# Interface mutations in a minibinder against a DUF2442 domain-containing protein

The starting design is a helical minibinder of 94 residues, modelled against a DUF2442 domain-containing protein from Betaproteobacteria. It rests on the target mainly through helix 5 and the preceding loop. All structures and effects described here are predicted, and none comes from measurement.

Target sequence: MIWVTDAKALPGFCLWVRFSDNTEGEVDLKNFVANDPRPIVAALRDPAAFAAIRVEMDTVVWANGFDLAPEFLRAKARTHASA

Starting binder sequence: SREELIDYYVEELERLAKEGATAEEIVEKLAEIFKELGGNQEIVREVLKKYVERAPELAEKLIEEYQKLGLTSPGARLIFVLIKYYEEWKAKNQ

Here is the predicted structure of the unmutated complex.
């Protein structure tokens, strides 16, 4: 079972994410954030709001309370093994 | 006491599930509990673990119904922790 251990916001509505299997990758959320109609996701179209993330309970959480499943982040990630 | 608080929240979740609450409603209740606990992850994890132990069939149903909502549904962190404890419970009890 894979979960998130670390994350940072990158430019262009992307995240860097490290997973529990010691891989890391970049998750491109630009189209997800631009196209999702839910107000809690639409709020993340502001770059400052998108950048306000933390890792809580093994996944990425934004300051506005939106979170994404580790499985979703893993599936979208361009991952590679950490050194 | 901590144990009495955990039991209280587990009973509230069981009551909601038995009354026919949807997965969305139960996740919303879990988020309320997390907020009432001041974001205390340790206590919320104990509530979820005990919920699985006392009501594994209700936990399984919640997980199945939540997964039908899609991978971007709100409350992902709470359900992910629930899944972790449910899988542990299955491994011990199968």
């Amino acid at each position: 079972m894979i979960w998130v251990t670390d994350a940072k916001a990158l430019p262009g509505f992307c995240l860097w994410v490290r997973f529990s299997d010691n891989t890391e990758g970049e998750v491109d959320l630009k189209n997800f954030v631009a196209n999702d109609p839910r107000p809690i996701v639409a709020a993340l179209r502001d770059p400052a709001a998108f950048a306000a993330i933390r890792v809580e309970m093994d996944t990425v959480v934004w300051a506005n309370g939106f979170d994404l499943a580790p499985e979703f982040l893993r599936a979208k990630a361009r991952t590679h093994a950490s050194a | 006491s901590r144990e009495e608080l955990i039991d209280y929240y587990v009973e509230e979740l069981e009551r909601l599930a038995k009354e026919g609450a949807t997965a969305e409603e139960i996740v919303e209740k879990l988020a309320e509990i997390f907020k009432e606990l001041g974001g205390n992850q340790e206590i919320v994890r104990e509530v979820l673990k005990k919920y699985v132990e006392r009501a594994p069939e209700l936990a399984e149903k919640l997980i199945e119904e939540y997964q039908k909502l899609g991978l971007t549904s709100p409350g992902a962190r709470l359900i992910f922790v629930l899944i972790k404890y449910y899988e542990e419970w299955k491994a011990k009890n199968q």

In that loop, binder Leu71 and Thr72 lie against target Phe72, and Thr72 hydrogen-bonds to target Arg38. On helix 5, binder Ala76 and Arg77 meet target Asp67, while binder Phe80 covers target Met1, Trp3, Asp58 and Pro70. Binder Phe34, Gln41 and Val81 gather around target Met57, and binder Arg45 and Lys84 form salt bridges with target Asp58.

Each variant is built on the best design so far, called the baseline, and compared with it. Residues belong to the binder unless marked as the target's.

## 1. p.Phe34Leu

Phe34, on helix 2, rests against target Glu56 and Met57. The predicted effect of p.Phe34Leu on binding, judged against the baseline, is an improvement, and the mutation is carried forward. Leucine only grazes those residues, but Arg45 gains contact with target Met57 and Arg77 settles against target Asp67, while Ala76 leaves target Leu68. The smaller hydrophobic side chain may let its neighbours fit better.

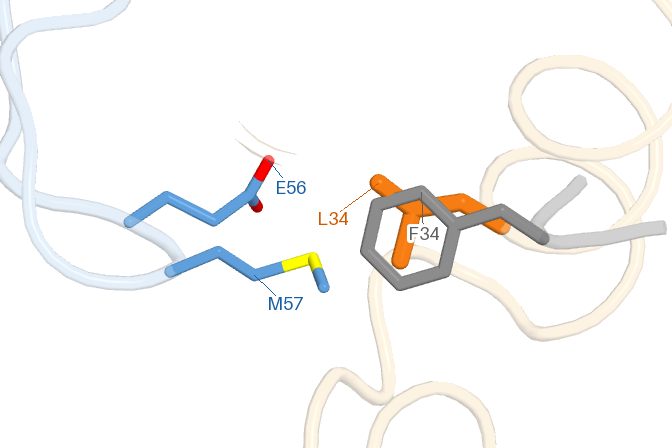
The p.Phe34Leu site, with the old side chain in gray, the new one in orange, and target Glu56 and Met57 in blue. The close-ups each come from a single predicted structure, whose polar contacts are dashed; the discussion ignores those that don't recur across predictions.

## 2. p.Arg77Ser

Arg77, on helix 5, forms salt bridges with target Glu56 and Asp67 and touches target Met57 and Val61. With p.Arg77Ser on the binder, predicted binding is down against the baseline. The variant cannot be placed reliably, but serine presumably lacks the reach and charge to serve this acidic patch.

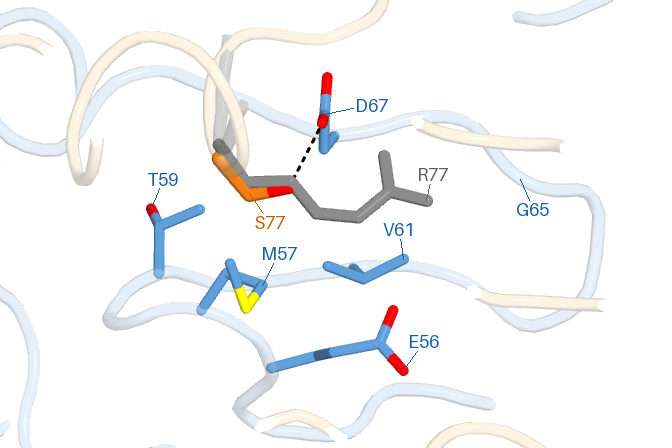
The p.Arg77Ser site with target Glu56, Met57, Val61 and Asp67.

## 3. p.Ala31Arg

Ala31, on helix 2, has no lasting contact with the target. The p.Ala31Arg variant is predicted to engage the target far less strongly than the baseline does. No dependable arrangement of the complex emerges, so contacts offer no explanation. A long, charged side chain may be hard to accommodate here.

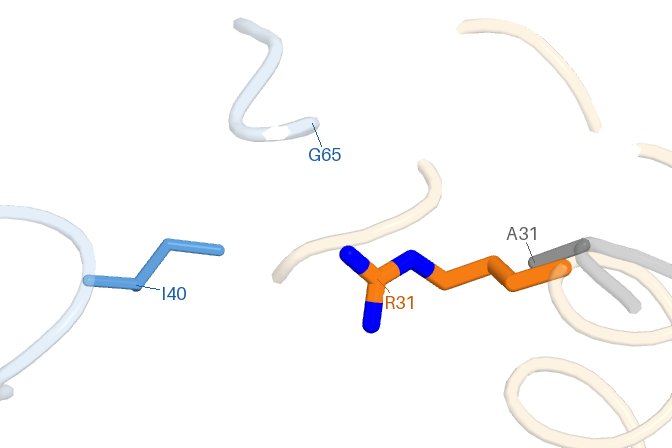
The p.Ala31Arg site with target Ile40 and Gly65.

## 4. p.Arg77Ala

This mutation trims Arg77, the partner of target Glu56 and Asp67, to a methyl side chain. Checked in silico, p.Arg77Ala looks like a large downgrade. Its placement on the target is uncertain. Alanine offers neither charge nor side-chain hydrogen bonding, which may be why it fares worse than serine.

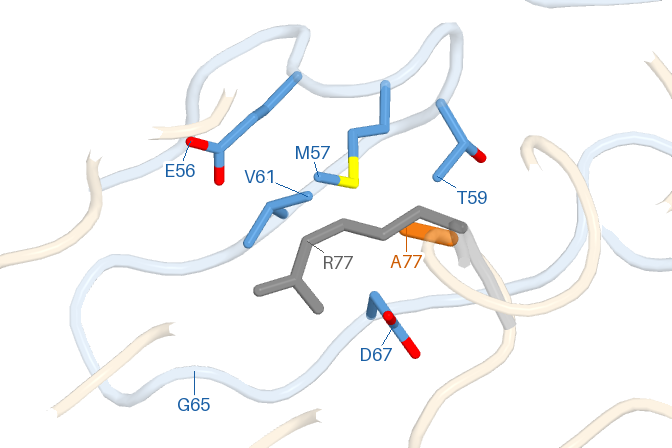
The p.Arg77Ala site with target Glu56, Met57, Val61 and Asp67.

## 5. p.Arg77His

Histidine replaces the arginine that spans target Glu56, Val61 and Asp67. In simulations of the complex, the p.Arg77His variant is predicted to bind less favorably than the baseline. His77 touches target Met57 and Thr59 and hydrogen-bonds to target Asp67, but the salt bridges are gone. A shorter, mostly neutral ring probably complements the carboxylates less well, and new contacts made by Gln41 and Leu71 do not compensate.

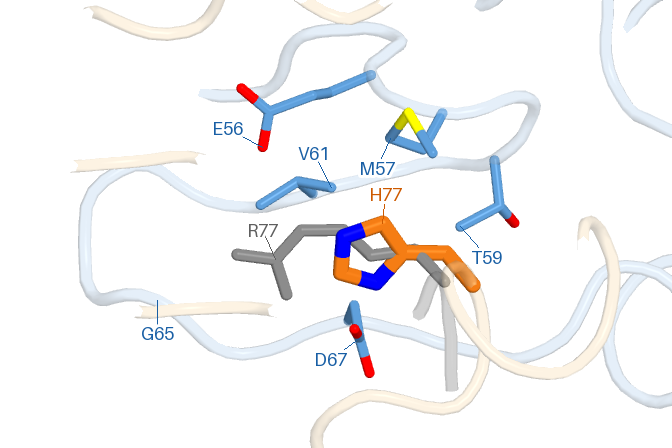
The p.Arg77His site with target Glu56, Met57, Thr59 and Asp67.

## 6. p.Gln41Val + p.Ala76Met

Gln41, on helix 3, touches target Met57 and hydrogen-bonds to its backbone. Ala76 lies against target Ala69 and makes a backbone hydrogen bond to target Asp67. For p.Gln41Val + p.Ala76Met, the model expects binding to fall.

Val41 contacts target Glu56 and Met57, and Met76 stays on target Ala69, but the hydrogen bonds disappear. Phe80 also shifts from target Met1 and Trp3 toward target Ala69 and Glu71. Lost polar contacts and added bulk could each contribute, and the mutations cannot be judged separately.

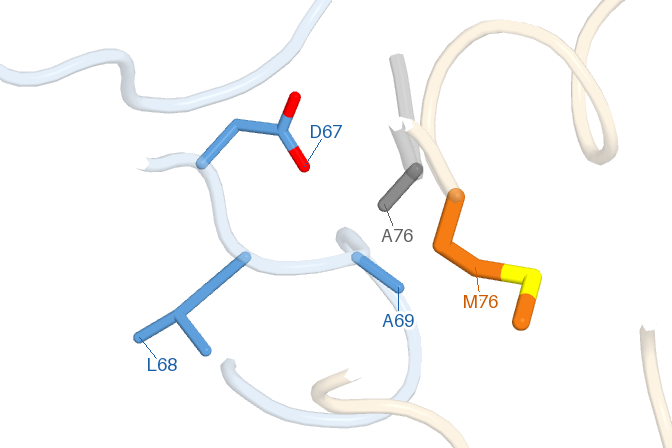
The p.Ala76Met site with target Asp67, Leu68 and Ala69.

## 7. p.Ser73Gln

Ser73, in the loop before helix 5, only brushes target Arg38 and Asp67. The computed effect of p.Ser73Gln on binding is an improvement, and this variant becomes the baseline. Glutamine makes similarly faint contacts, while neighbouring Pro74 now meets target Phe66. The benefit may be indirect, with the loop settling so that proline lies against the aromatic residue.

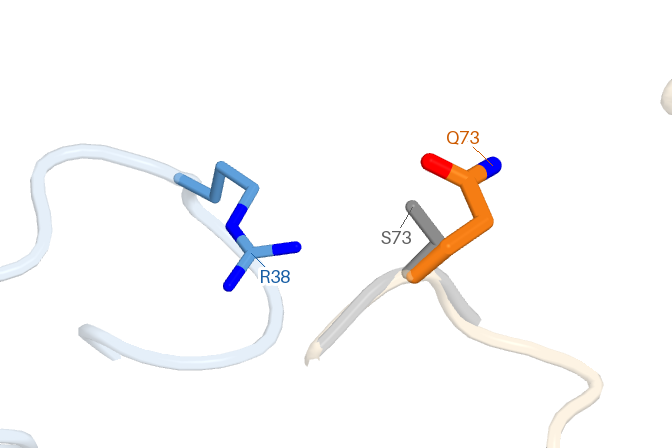
The p.Ser73Gln site with target Arg38.

## 8. p.Gln41Arg + p.Lys84Met

Gln41 hydrogen-bonds to the backbone of target Met57. Lys84, on helix 5, pairs with target Asp58 and lies along target Met1 and Trp3. With p.Gln41Arg + p.Lys84Met on the binder, predicted binding is sharply down against the baseline. No trustworthy geometry results. Methionine cannot keep the salt bridge and arginine may be too long for position 41, but the share of each is unknown.

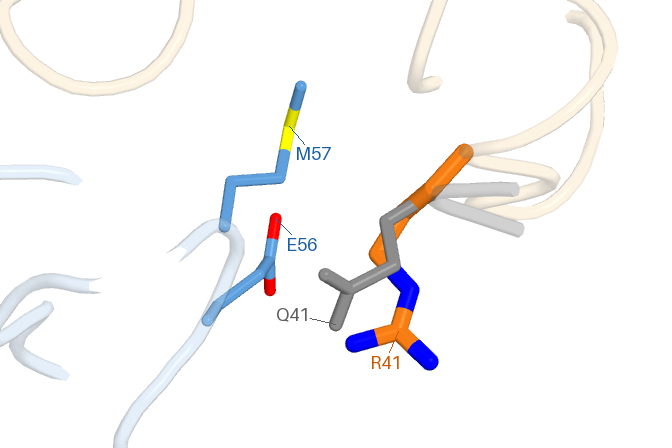
The p.Gln41Arg site with target Glu56 and Met57.

## 9. p.Arg77Ser

In the baseline that now carries Gln73, Arg77 still bridges target Glu56 and Asp67. The p.Arg77Ser variant is predicted to engage the target less strongly than this baseline does. Ser77 touches target Met57 and hydrogen-bonds to target Asp67, but forms no salt bridge and does not reach target Val61. A hydroxyl appears to replace only part of what arginine supplies.

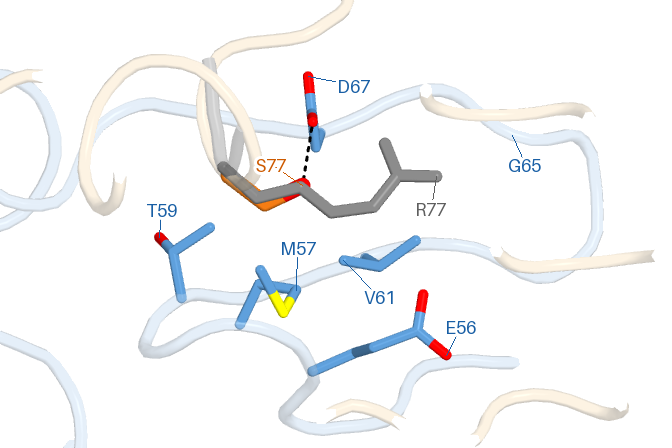
The p.Arg77Ser site with target Glu56, Met57, Val61 and Asp67.

## 10. p.Leu34His

Leu34 makes only glancing contact with target Glu56. Checked in silico, p.Leu34His looks like a large downgrade. His34, Val44 and Leu78 all come against target Met57, yet Gln41 loses its hydrogen bond to that residue and Arg45 loses contact with it. A polar ring may unsettle this largely hydrophobic cluster in a way that extra packing does not repay.

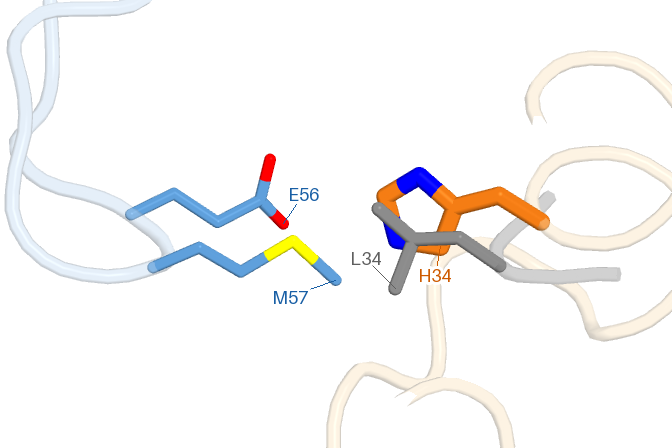
The p.Leu34His site with target Glu56 and Met57.

## 11. p.Ala31Arg

Ala31 still makes no persistent target contact in the current baseline. In simulations of the complex, the p.Ala31Arg variant is expected to bind far less favorably. Arg31 hydrogen-bonds to the backbone of target Gly65, and target Met57 trades its contact with Arg45 for one with Leu78. These changes do not readily explain so large a loss; crowding or burial of an unpaired charge is a possible cause.

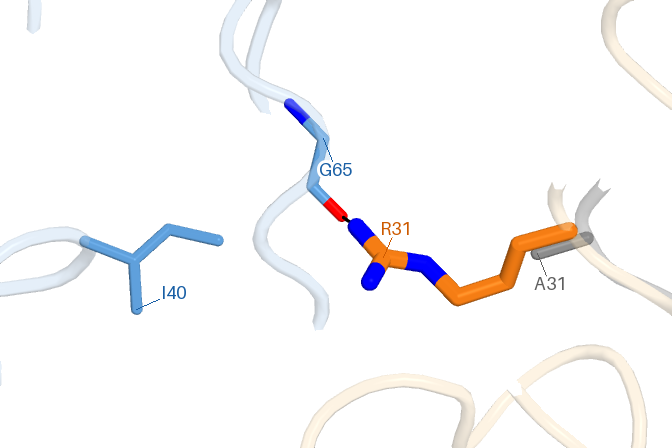
The p.Ala31Arg site with target Ile40 and Gly65.

## 12. p.Arg77Tyr

Tyrosine takes the place of Arg77 beside target Glu56, Met57, Val61 and Asp67. For p.Arg77Tyr, the model expects binding to fall steeply. The complex is too uncertain for contacts to be assigned. A rigid, neutral ring probably fits poorly where a flexible cation sits, even though it carries a hydroxyl.

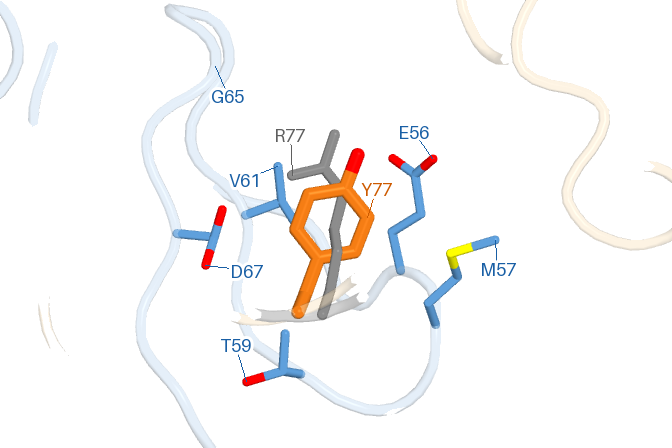
The p.Arg77Tyr site with target Glu56, Met57, Val61 and Asp67.

## 13. p.Leu34Phe + p.Leu48Lys

Leu34, which grazes target Glu56, reverts to phenylalanine, and Leu48 on helix 3, which grazes target Met57, becomes lysine. The predicted effect of p.Leu34Phe + p.Leu48Lys on binding, judged against the baseline, is an improvement, and both are carried forward.

Phe34 again rests on target Glu56 and Met57, while Lys48 stays at the margin. Arg45 and Arg77 lose contact with target Met57, and Ile83 eases off target Met1. Lysine may suit the acidic surface nearby, which could explain why phenylalanine succeeds here after trailing leucine earlier. However, p.Leu48Lys is not examined alone, so the gain belongs to the pair.

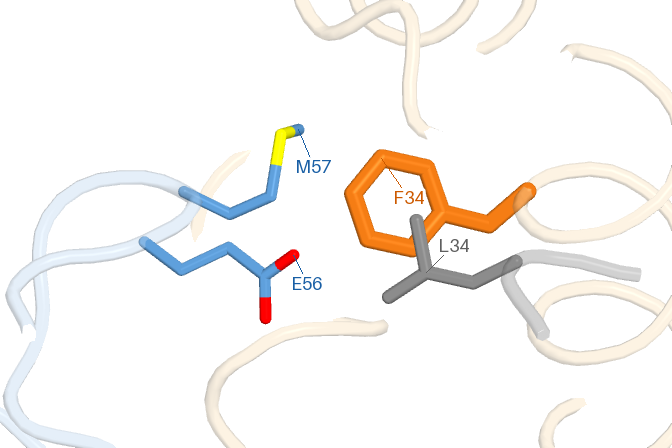
The p.Leu34Phe site with target Glu56 and Met57.

## 14. p.Phe34Met + p.Arg45Gly

Phe34 covers target Glu56 and Met57, and Arg45, on helix 3, pairs with target Asp58. With p.Phe34Met + p.Arg45Gly on the binder, computed binding is far below the baseline. Met34 touches only target Met57 and Gly45 makes no stable contact, although Arg77 gains interactions, including a hydrogen bond to the backbone of target Gly65. The missing salt bridge and glycine's tendency to loosen helices are plausible causes, but methionine may also contribute.

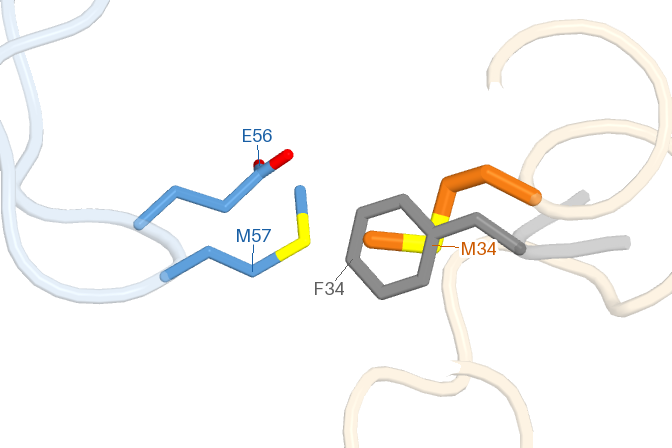
The p.Phe34Met site with target Glu56 and Met57.

## 15. p.Ala76Asn

Ala76 sits against target Ala69, with its backbone hydrogen-bonded to target Asp67. Checked in silico, p.Ala76Asn looks like a major downgrade. Asn76 keeps those interactions and adds target Leu68, so the contacts alone do not account for the result. The site may be too tight for a larger, polar side chain, and asparagine is also less suited to a helix.

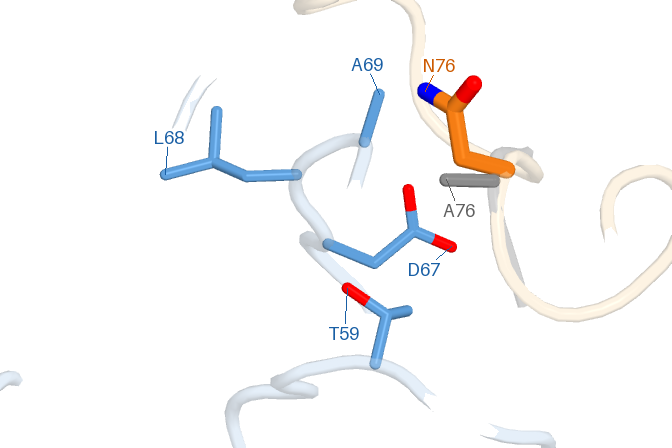
The p.Ala76Asn site with target Thr59, Asp67, Leu68 and Ala69.

## 16. p.Lys84Glu

Lys84 runs along target Met1 and Trp3 and forms a salt bridge with target Asp58. In simulations of the complex, the p.Lys84Glu variant is predicted to bind far less favorably than the baseline. Glu84 retains only target Met1, and Val81 leaves target Met57, although Arg77 and Phe80 pick up contacts. Reversing the charge likely turns attraction to target Asp58 into repulsion.

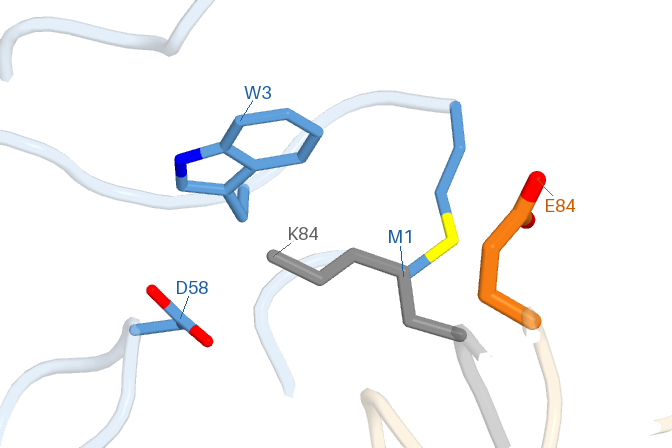
The p.Lys84Glu site with target Met1, Trp3 and Asp58.

## 17. p.Ile83Met

Ile83, on helix 5, lies just within reach of target Met1. For p.Ile83Met, the model expects binding to fall. Met83 makes fuller contact with target Met1, which does not explain the decline. Ordering a flexible side chain against the end of a chain may cost more than it returns.

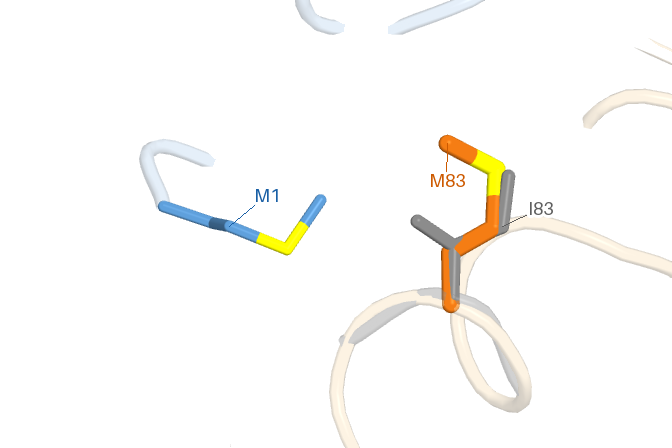
The p.Ile83Met site with target Met1.

## The best design and what the target favors

Variant 13 is the best design overall. It differs from the start by p.Leu48Lys + p.Ser73Gln, is predicted to bind far better, and has a confidently modelled interface.

Final binder sequence: SREELIDYYVEELERLAKEGATAEEIVEKLAEIFKELGGNQEIVREVKKKYVERAPELAEKLIEEYQKLGLTQPGARLIFVLIKYYEEWKAKNQ

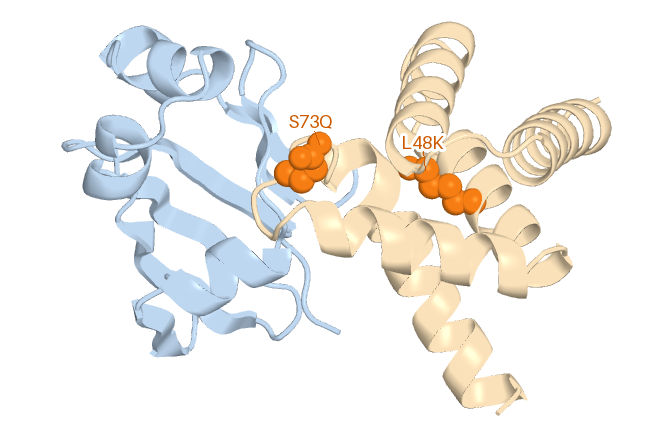
The whole final complex, with the target in pale blue, the binder in pale orange, and the side chains changed by p.Leu48Lys + p.Ser73Gln as orange spheres.

The predictions favor long, positively charged side chains facing target Glu56, Asp58 and Asp67. Arginine at 77 outranks serine, histidine, alanine and tyrosine. Its shape may matter alongside its charge, since the final model shows it packing against target Val61 and Asp67 and keeping its backbone hydrogen bond, without the earlier salt bridges. Lys84 and Arg45 pair with target Asp58, though Arg45 is changed only in a double mutant.

Around target Met57, the predictions favor a hydrophobic residue at 34, either leucine or phenylalanine depending on context, and probably a hydrogen-bonding glutamine at 41. They also prefer a small alanine at 76, glutamine at 73, and lysine at 48 when paired with Phe34. Leu71, Thr72, Pro74, Phe80 and Val81 supply further packing, although no variant tests them.

The changes to avoid, on these predictions, are replacing Arg77, placing an acid at 84, and introducing arginine at 31, histidine at 34, asparagine at 76 or methionine at 83. Several of these add contacts and still lower predicted binding, so matching charge and size to each site appears to matter more than touching more of the target.